A binder for this site on the DUF5067 domain-containing protein of Limosilactobacillus faces mixed chemistry: loops and helices place acidic side chains beside nonpolar ones and exposed backbone. Covering the nonpolar surface means displacing water from nearby polar groups, which then need new partners.

Target sequence: MTKVSFYNGLTADDKKLIVFDYEITNKTNKQIDAIAGWQAVFKAYQSNPNTAGELTVGALPADTSEQILNDQTQTIKKGGTVHCRAAYELASDTKNVTLKAYKGDGGRYLGKHVYKIGTFQDQEFDVGVN

Starting antibody Fv: VH: QVQLQESGPGLVAPSQSLSITCTVSGFSLTSYGVNWVRQPPGKGLEWLGMITRRGITAYNSALKSRLSISKDNSKSQVFLKMNSLHTDDTARYYCARAENSGLRYWGQGTTVTVSS VL: DIVLTQSPASLSASVGETVTITCRASGNVLNLVAWYQQKQGKSPQLLVYYADNLADGVPSRFSGSGSGTQYSLKINSLQPDDFGSYYCQHNFARFTFGGGTKLEIK

All structures and binding effects here come from computation rather than measurement. Numbering is sequential along each chain. Binder residues are labelled heavy or light, and unlabelled residues belong to the target. Each step modifies the parent, the best design so far.

## Step 1: heavy 99

Against the target, the heavy E99D form is predicted to perform worse than the parent and is dropped. This CDR-H3 residue only grazes Asp13 before and Asp14 after. Heavy Arg53 loses its Asp14 salt bridge and Gly9 packing, so the shorter acid may act indirectly.

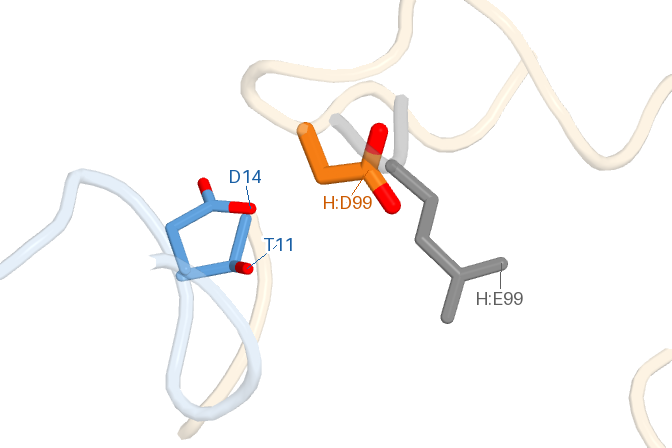
Heavy E99D near Thr11 and Asp14, with the old binder overlaid on the new pose (old side chain gray, new orange, target blue). In every panel, a dashed line is a polar contact in that particular model; the text follows the consensus of the predictions, so the two can differ.

## Step 2: heavy 31, 55 and 101

For heavy S31T, G55A and S101G, the computed binding outcome is flat, and the parent stays. Heavy 31 and 55 remain peripheral. Heavy 101 bonds to Asp13 through its backbone, which glycine also supplies.

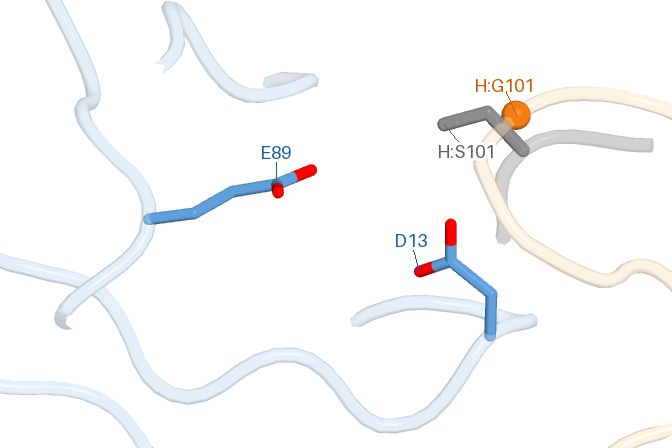
Heavy S101G with Asp13 and Glu89.

## Step 3: heavy 54, light 93

The heavy R54K, light A93M variant is expected to bind about as well as the parent, which stays. Methionine reaches beyond Leu69 to Leu60, Gln72 and Thr73, while lysine gives up Leu10 packing and the Asp122 salt bridge. The effects may cancel or both be small.

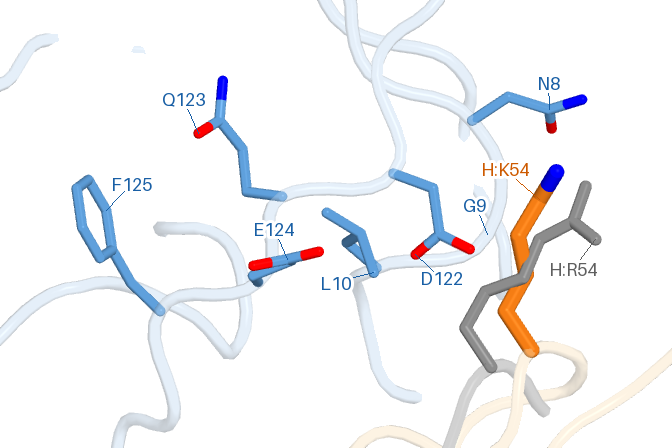
Heavy R54K with Gly9, Leu10 and Asp122.

## Step 4: heavy 54

The heavy R54G form is predicted to perform on a par with the parent and is not kept. Packing against Gly9, Leu10 and Asp122 fades and the salt bridge disappears, while heavy Gly33 gains a backbone hydrogen bond to Asp14. The arginine appears dispensable.

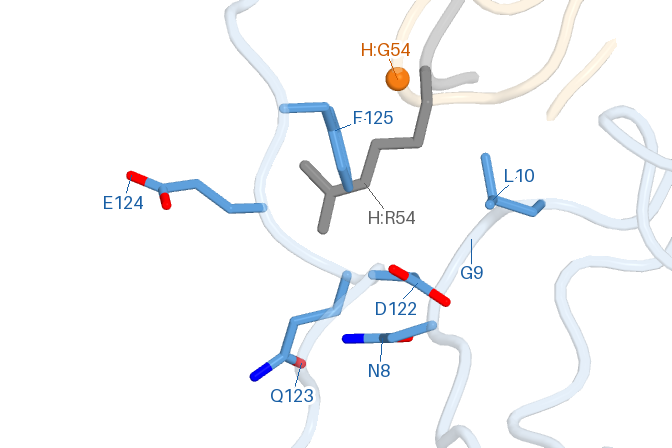
Heavy R54G with Gly9, Leu10 and Asp122.

## Step 5: light 32

For light L32N, the computed binding outcome is strongly negative, and the parent stays. The CDR-L1 leucine rests against Ala59, whereas the variant cannot be placed reliably on the target. A polar amide plausibly suits this nonpolar contact poorly.

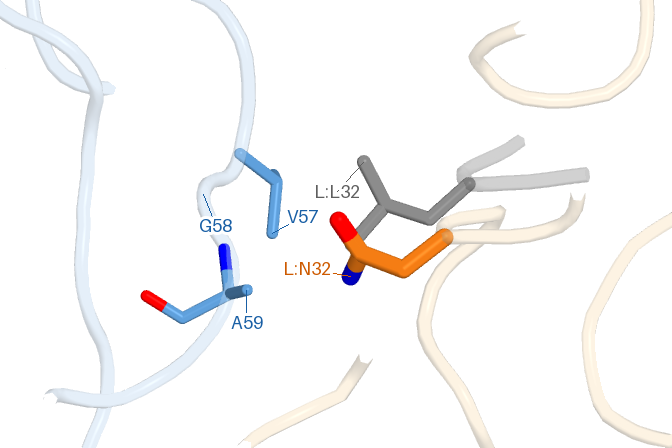
Light L32N with Val57, Gly58 and Ala59.

## Step 6: light 50 and 93

The light Y50F, A93D variant is expected to bind less avidly than the parent and is dropped. Removing the tyrosine hydroxyl eliminates a hydrogen bond to Glu89, while aspartate puts a charge against nonpolar Leu69. Either could account for the decline.

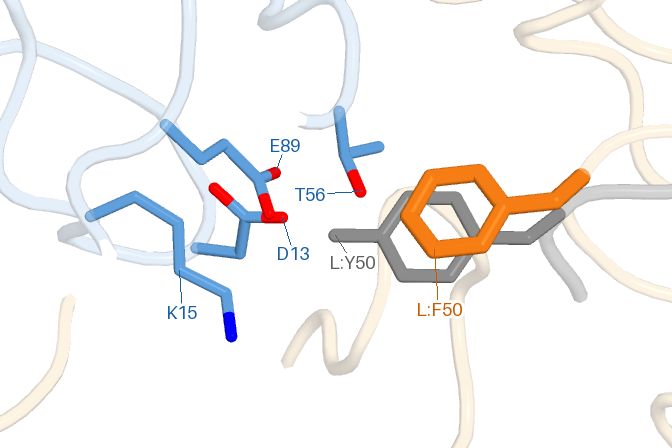
Light Y50F with Thr56 and Glu89.

## Step 7: heavy 59 and 100

The heavy Y59F, N100S form is predicted to match the parent, which stays. Heavy 59 has no lasting target contact in either form. Serine loses the asparagine's hydrogen bond to Lys15, suggesting that this bond contributes little.

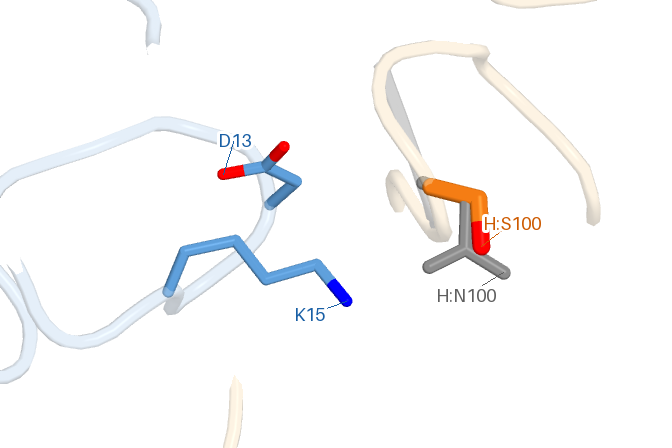
Heavy N100S with Asp13 and Lys15.

## Step 8: heavy 53 and 54

For heavy R53K and R54I, the computed binding outcome is positive, and both enter the parent. Lysine keeps the Asn8 hydrogen bond and isoleucine the Gly9 and Leu10 packing, although the salt bridges to Asp14 and Asp122 go. New hydrogen bonds link heavy Thr52 to the Gly9 backbone and the heavy Gly33 backbone to Asp14. A closer fit to this loop may explain the gain, but neither substitution is isolated.

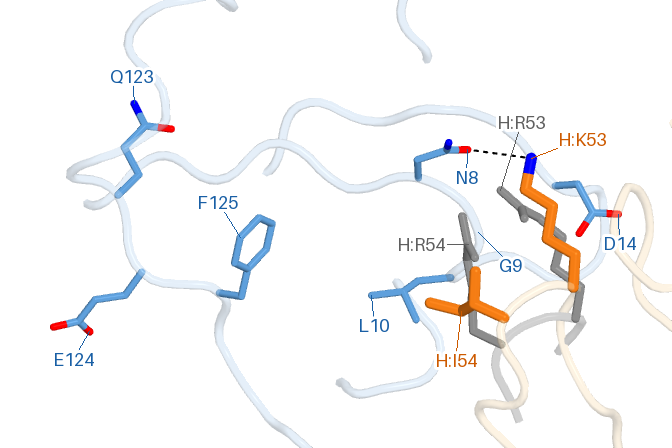
Heavy R53K and R54I with Asn8, Gly9, Leu10 and Asp14.

## Step 9: heavy 33 and 59, light 92

The variant with heavy G33P, heavy Y59R and light F92H is expected to bind far less avidly than the parent and is dropped. Proline, which has no backbone NH, touches Leu10 and Thr11 but loses the Asp14 bond. Histidine keeps the Leu60 contacts but loses Ile35, and heavy 59 remains unengaged. The proline is a plausible but unproven cause.

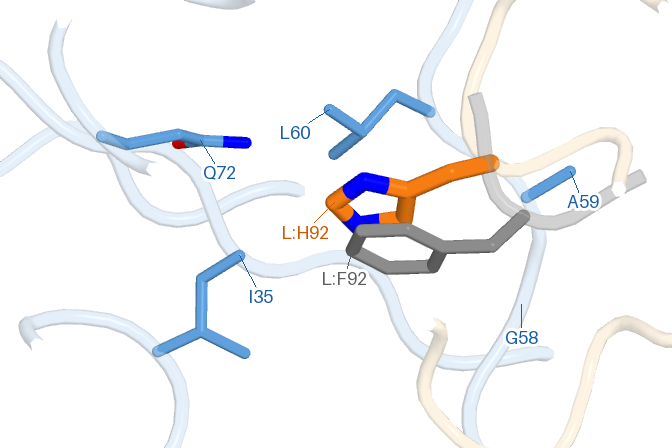
Light F92H with Ile35 and Leu60.

## Step 10: heavy 56

Against the target, the heavy I56Y form is predicted to outperform the parent and replaces it. Isoleucine touches only Leu10, whereas tyrosine also reaches Ala62, Asp63 and Phe125. The larger CDR-H2 side chain probably helps by spanning separate target loops with its flat ring. Light Arg94 also regains a salt bridge to Glu66.

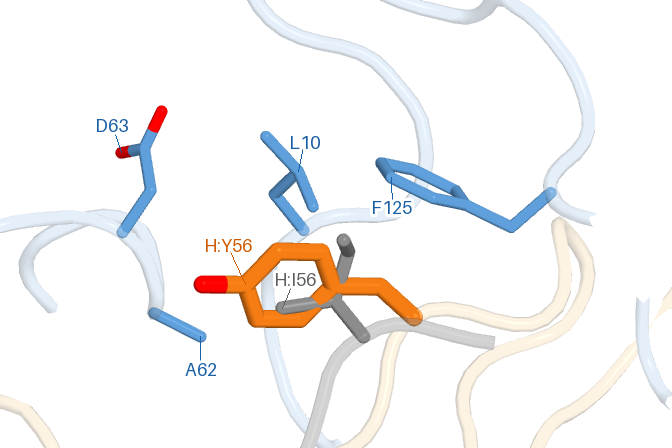
Heavy I56Y with Leu10, Ala62, Asp63 and Phe125.

## Step 11: heavy 31 and 98, light 95

For heavy S31G, heavy A98L and light F95M, the computed binding outcome is flat, and none is kept. Heavy 98 shifts from Asp13 to Ala12 as light 95 lets go of Ala12, so one nonpolar contact may replace another. Heavy 31 stays marginal.

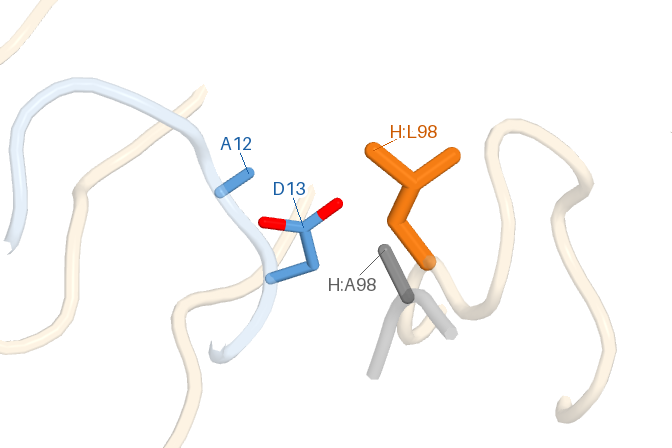
Heavy A98L with Ala12 and Asp13.

## Step 12: heavy 58, light 91 and 95

The variant with heavy A58S, light N91H and light F95I is expected to bind more avidly and becomes the parent. In CDR-L3, histidine lies against Ala12 and Ala59, which asparagine only brushes, and isoleucine preserves the Ala12 contact. Heavy 58 still skims Ala62, while heavy Asn35 gains a hydrogen bond to the Ala12 backbone. The set may enclose Ala12 more snugly.

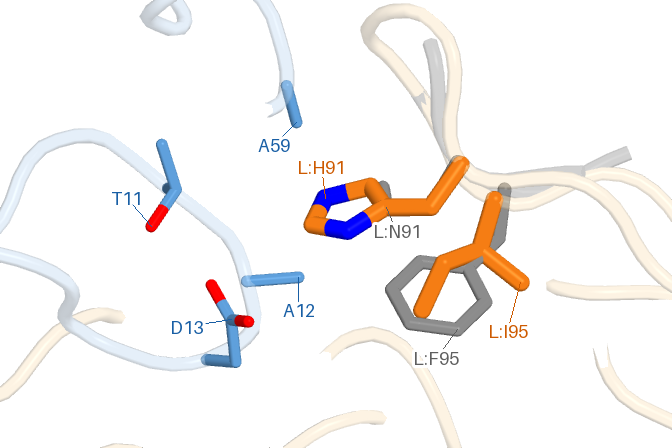
Light N91H and F95I with Ala12 and Ala59.

## Step 13: light 92 and 94

The light F92G, R94A form is predicted to perform on a par with the parent, which stays. Glycine surrenders broad packing from Ile35 to the helix bearing Leu69 and Thr73, plus the Leu60 backbone bond. Alanine loses the Glu66 salt bridge. Light His91 and light Asp1 gain hydrogen bonds, but the contacts do not fully explain this tolerance.

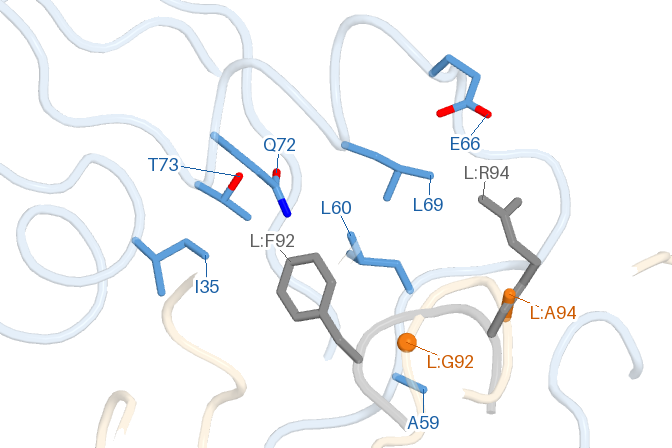
Light F92G and R94A with Ile35, Leu60, Glu66 and Leu69.

## Step 14: light 30, 32 and 93

For light L30R, L32F and A93F, the computed binding outcome is strongly negative, and all are dropped. In the parent, light Leu30 meets Ile35, Gln39 and Val57, light Leu32 meets Ala59, and light Ala93 meets Leu69. No dependable binding geometry emerges for the variant, so crowding or misplaced charge remains conjecture.

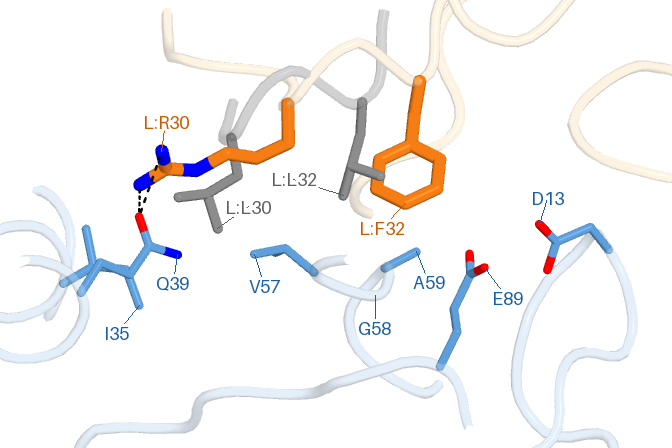
Light L30R and L32F with Ile35, Gln39, Val57 and Ala59.

## Step 15: heavy 33 and 100

The heavy G33R, N100Q variant is expected to bind far less avidly than the parent and is dropped. The binder adopts a different pose: heavy 33 trades its Asp14 bond for a Glu124 salt bridge, and heavy 100 leaves Lys15 for Leu10 and Asp14. Arginine may not fit where glycine approaches the target.

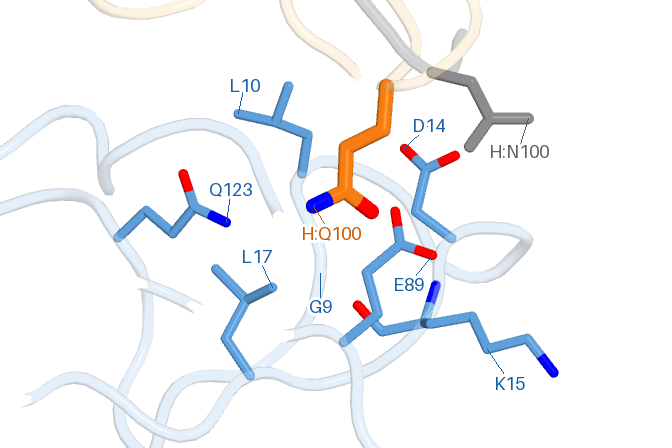
Heavy N100Q with Leu10, Asp14 and Lys15, the old binder overlaid on the new pose.

## Step 16: heavy 53

The heavy K53N form is predicted to match the parent and is not kept. Asparagine loses the Asn8 and Gly9 contacts but retains packing and a backbone hydrogen bond with Asp14. Positive charge therefore seems unnecessary here.

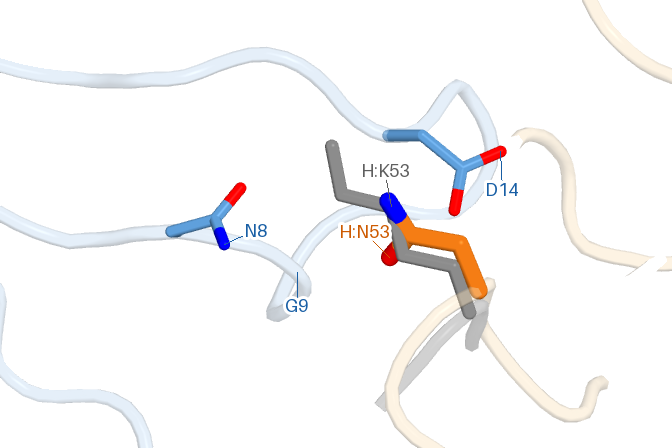
Heavy K53N with Asn8, Gly9 and Asp14.

## The resulting design

The best design comes from step 12 and is predicted to bind far better than the start. It carries heavy R53K, R54I, I56Y and A58S, and light N91H and F95I.

Final sequence: VH: QVQLQESGPGLVAPSQSLSITCTVSGFSLTSYGVNWVRQPPGKGLEWLGMITKIGYTSYNSALKSRLSISKDNSKSQVFLKMNSLHTDDTARYYCARAENSGLRYWGQGTTVTVSS VL: DIVLTQSPASLSASVGETVTITCRASGNVLNLVAWYQQKQGKSPQLLVYYADNLADGVPSRFSGSGSGTQYSLKINSLQPDDFGSYYCQHHFARITFGGGTKLEIK

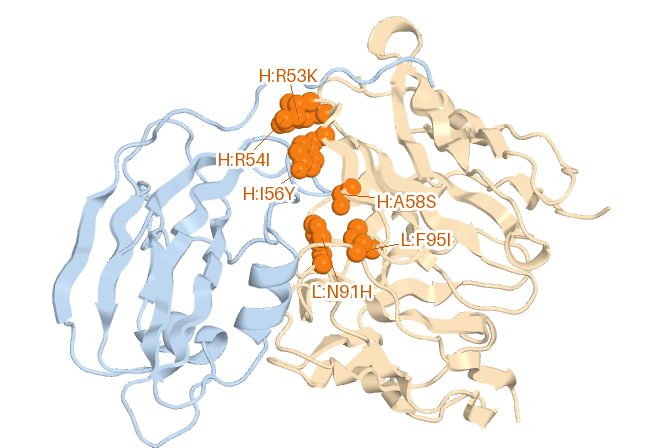
The whole final complex, with the target pale blue, the binder pale orange and side chains that differ from the start as orange spheres.

## What this target wants

The predictions favor close packing and backbone hydrogen bonds along the Gly9 to Asp14 loop. The clearest gain is tyrosine at heavy 56, bridging Leu10, Ala62 and Phe125. Lysine and isoleucine at heavy 53 and 54 are favored as a pair. Histidine at light 91 and isoleucine at light 95, both against Ala12, are favored in a set with serine at heavy 58.

They also favor retaining leucine at light 32 against Ala59. With less certainty, because the evidence comes from combined substitutions, they support glycine at heavy 33, leucine at light 30 and a tyrosine at light 50 to bond with Glu89.

Asparagine at light 32 is best avoided, as are combinations that put proline or arginine at heavy 33, or bulk and charge at the CDR-L1 leucines. Although the site is acidic, salt bridges to Asp14, Glu66 and Asp122 can be lost without a net predicted penalty, so fit appears to matter more than opposing charge.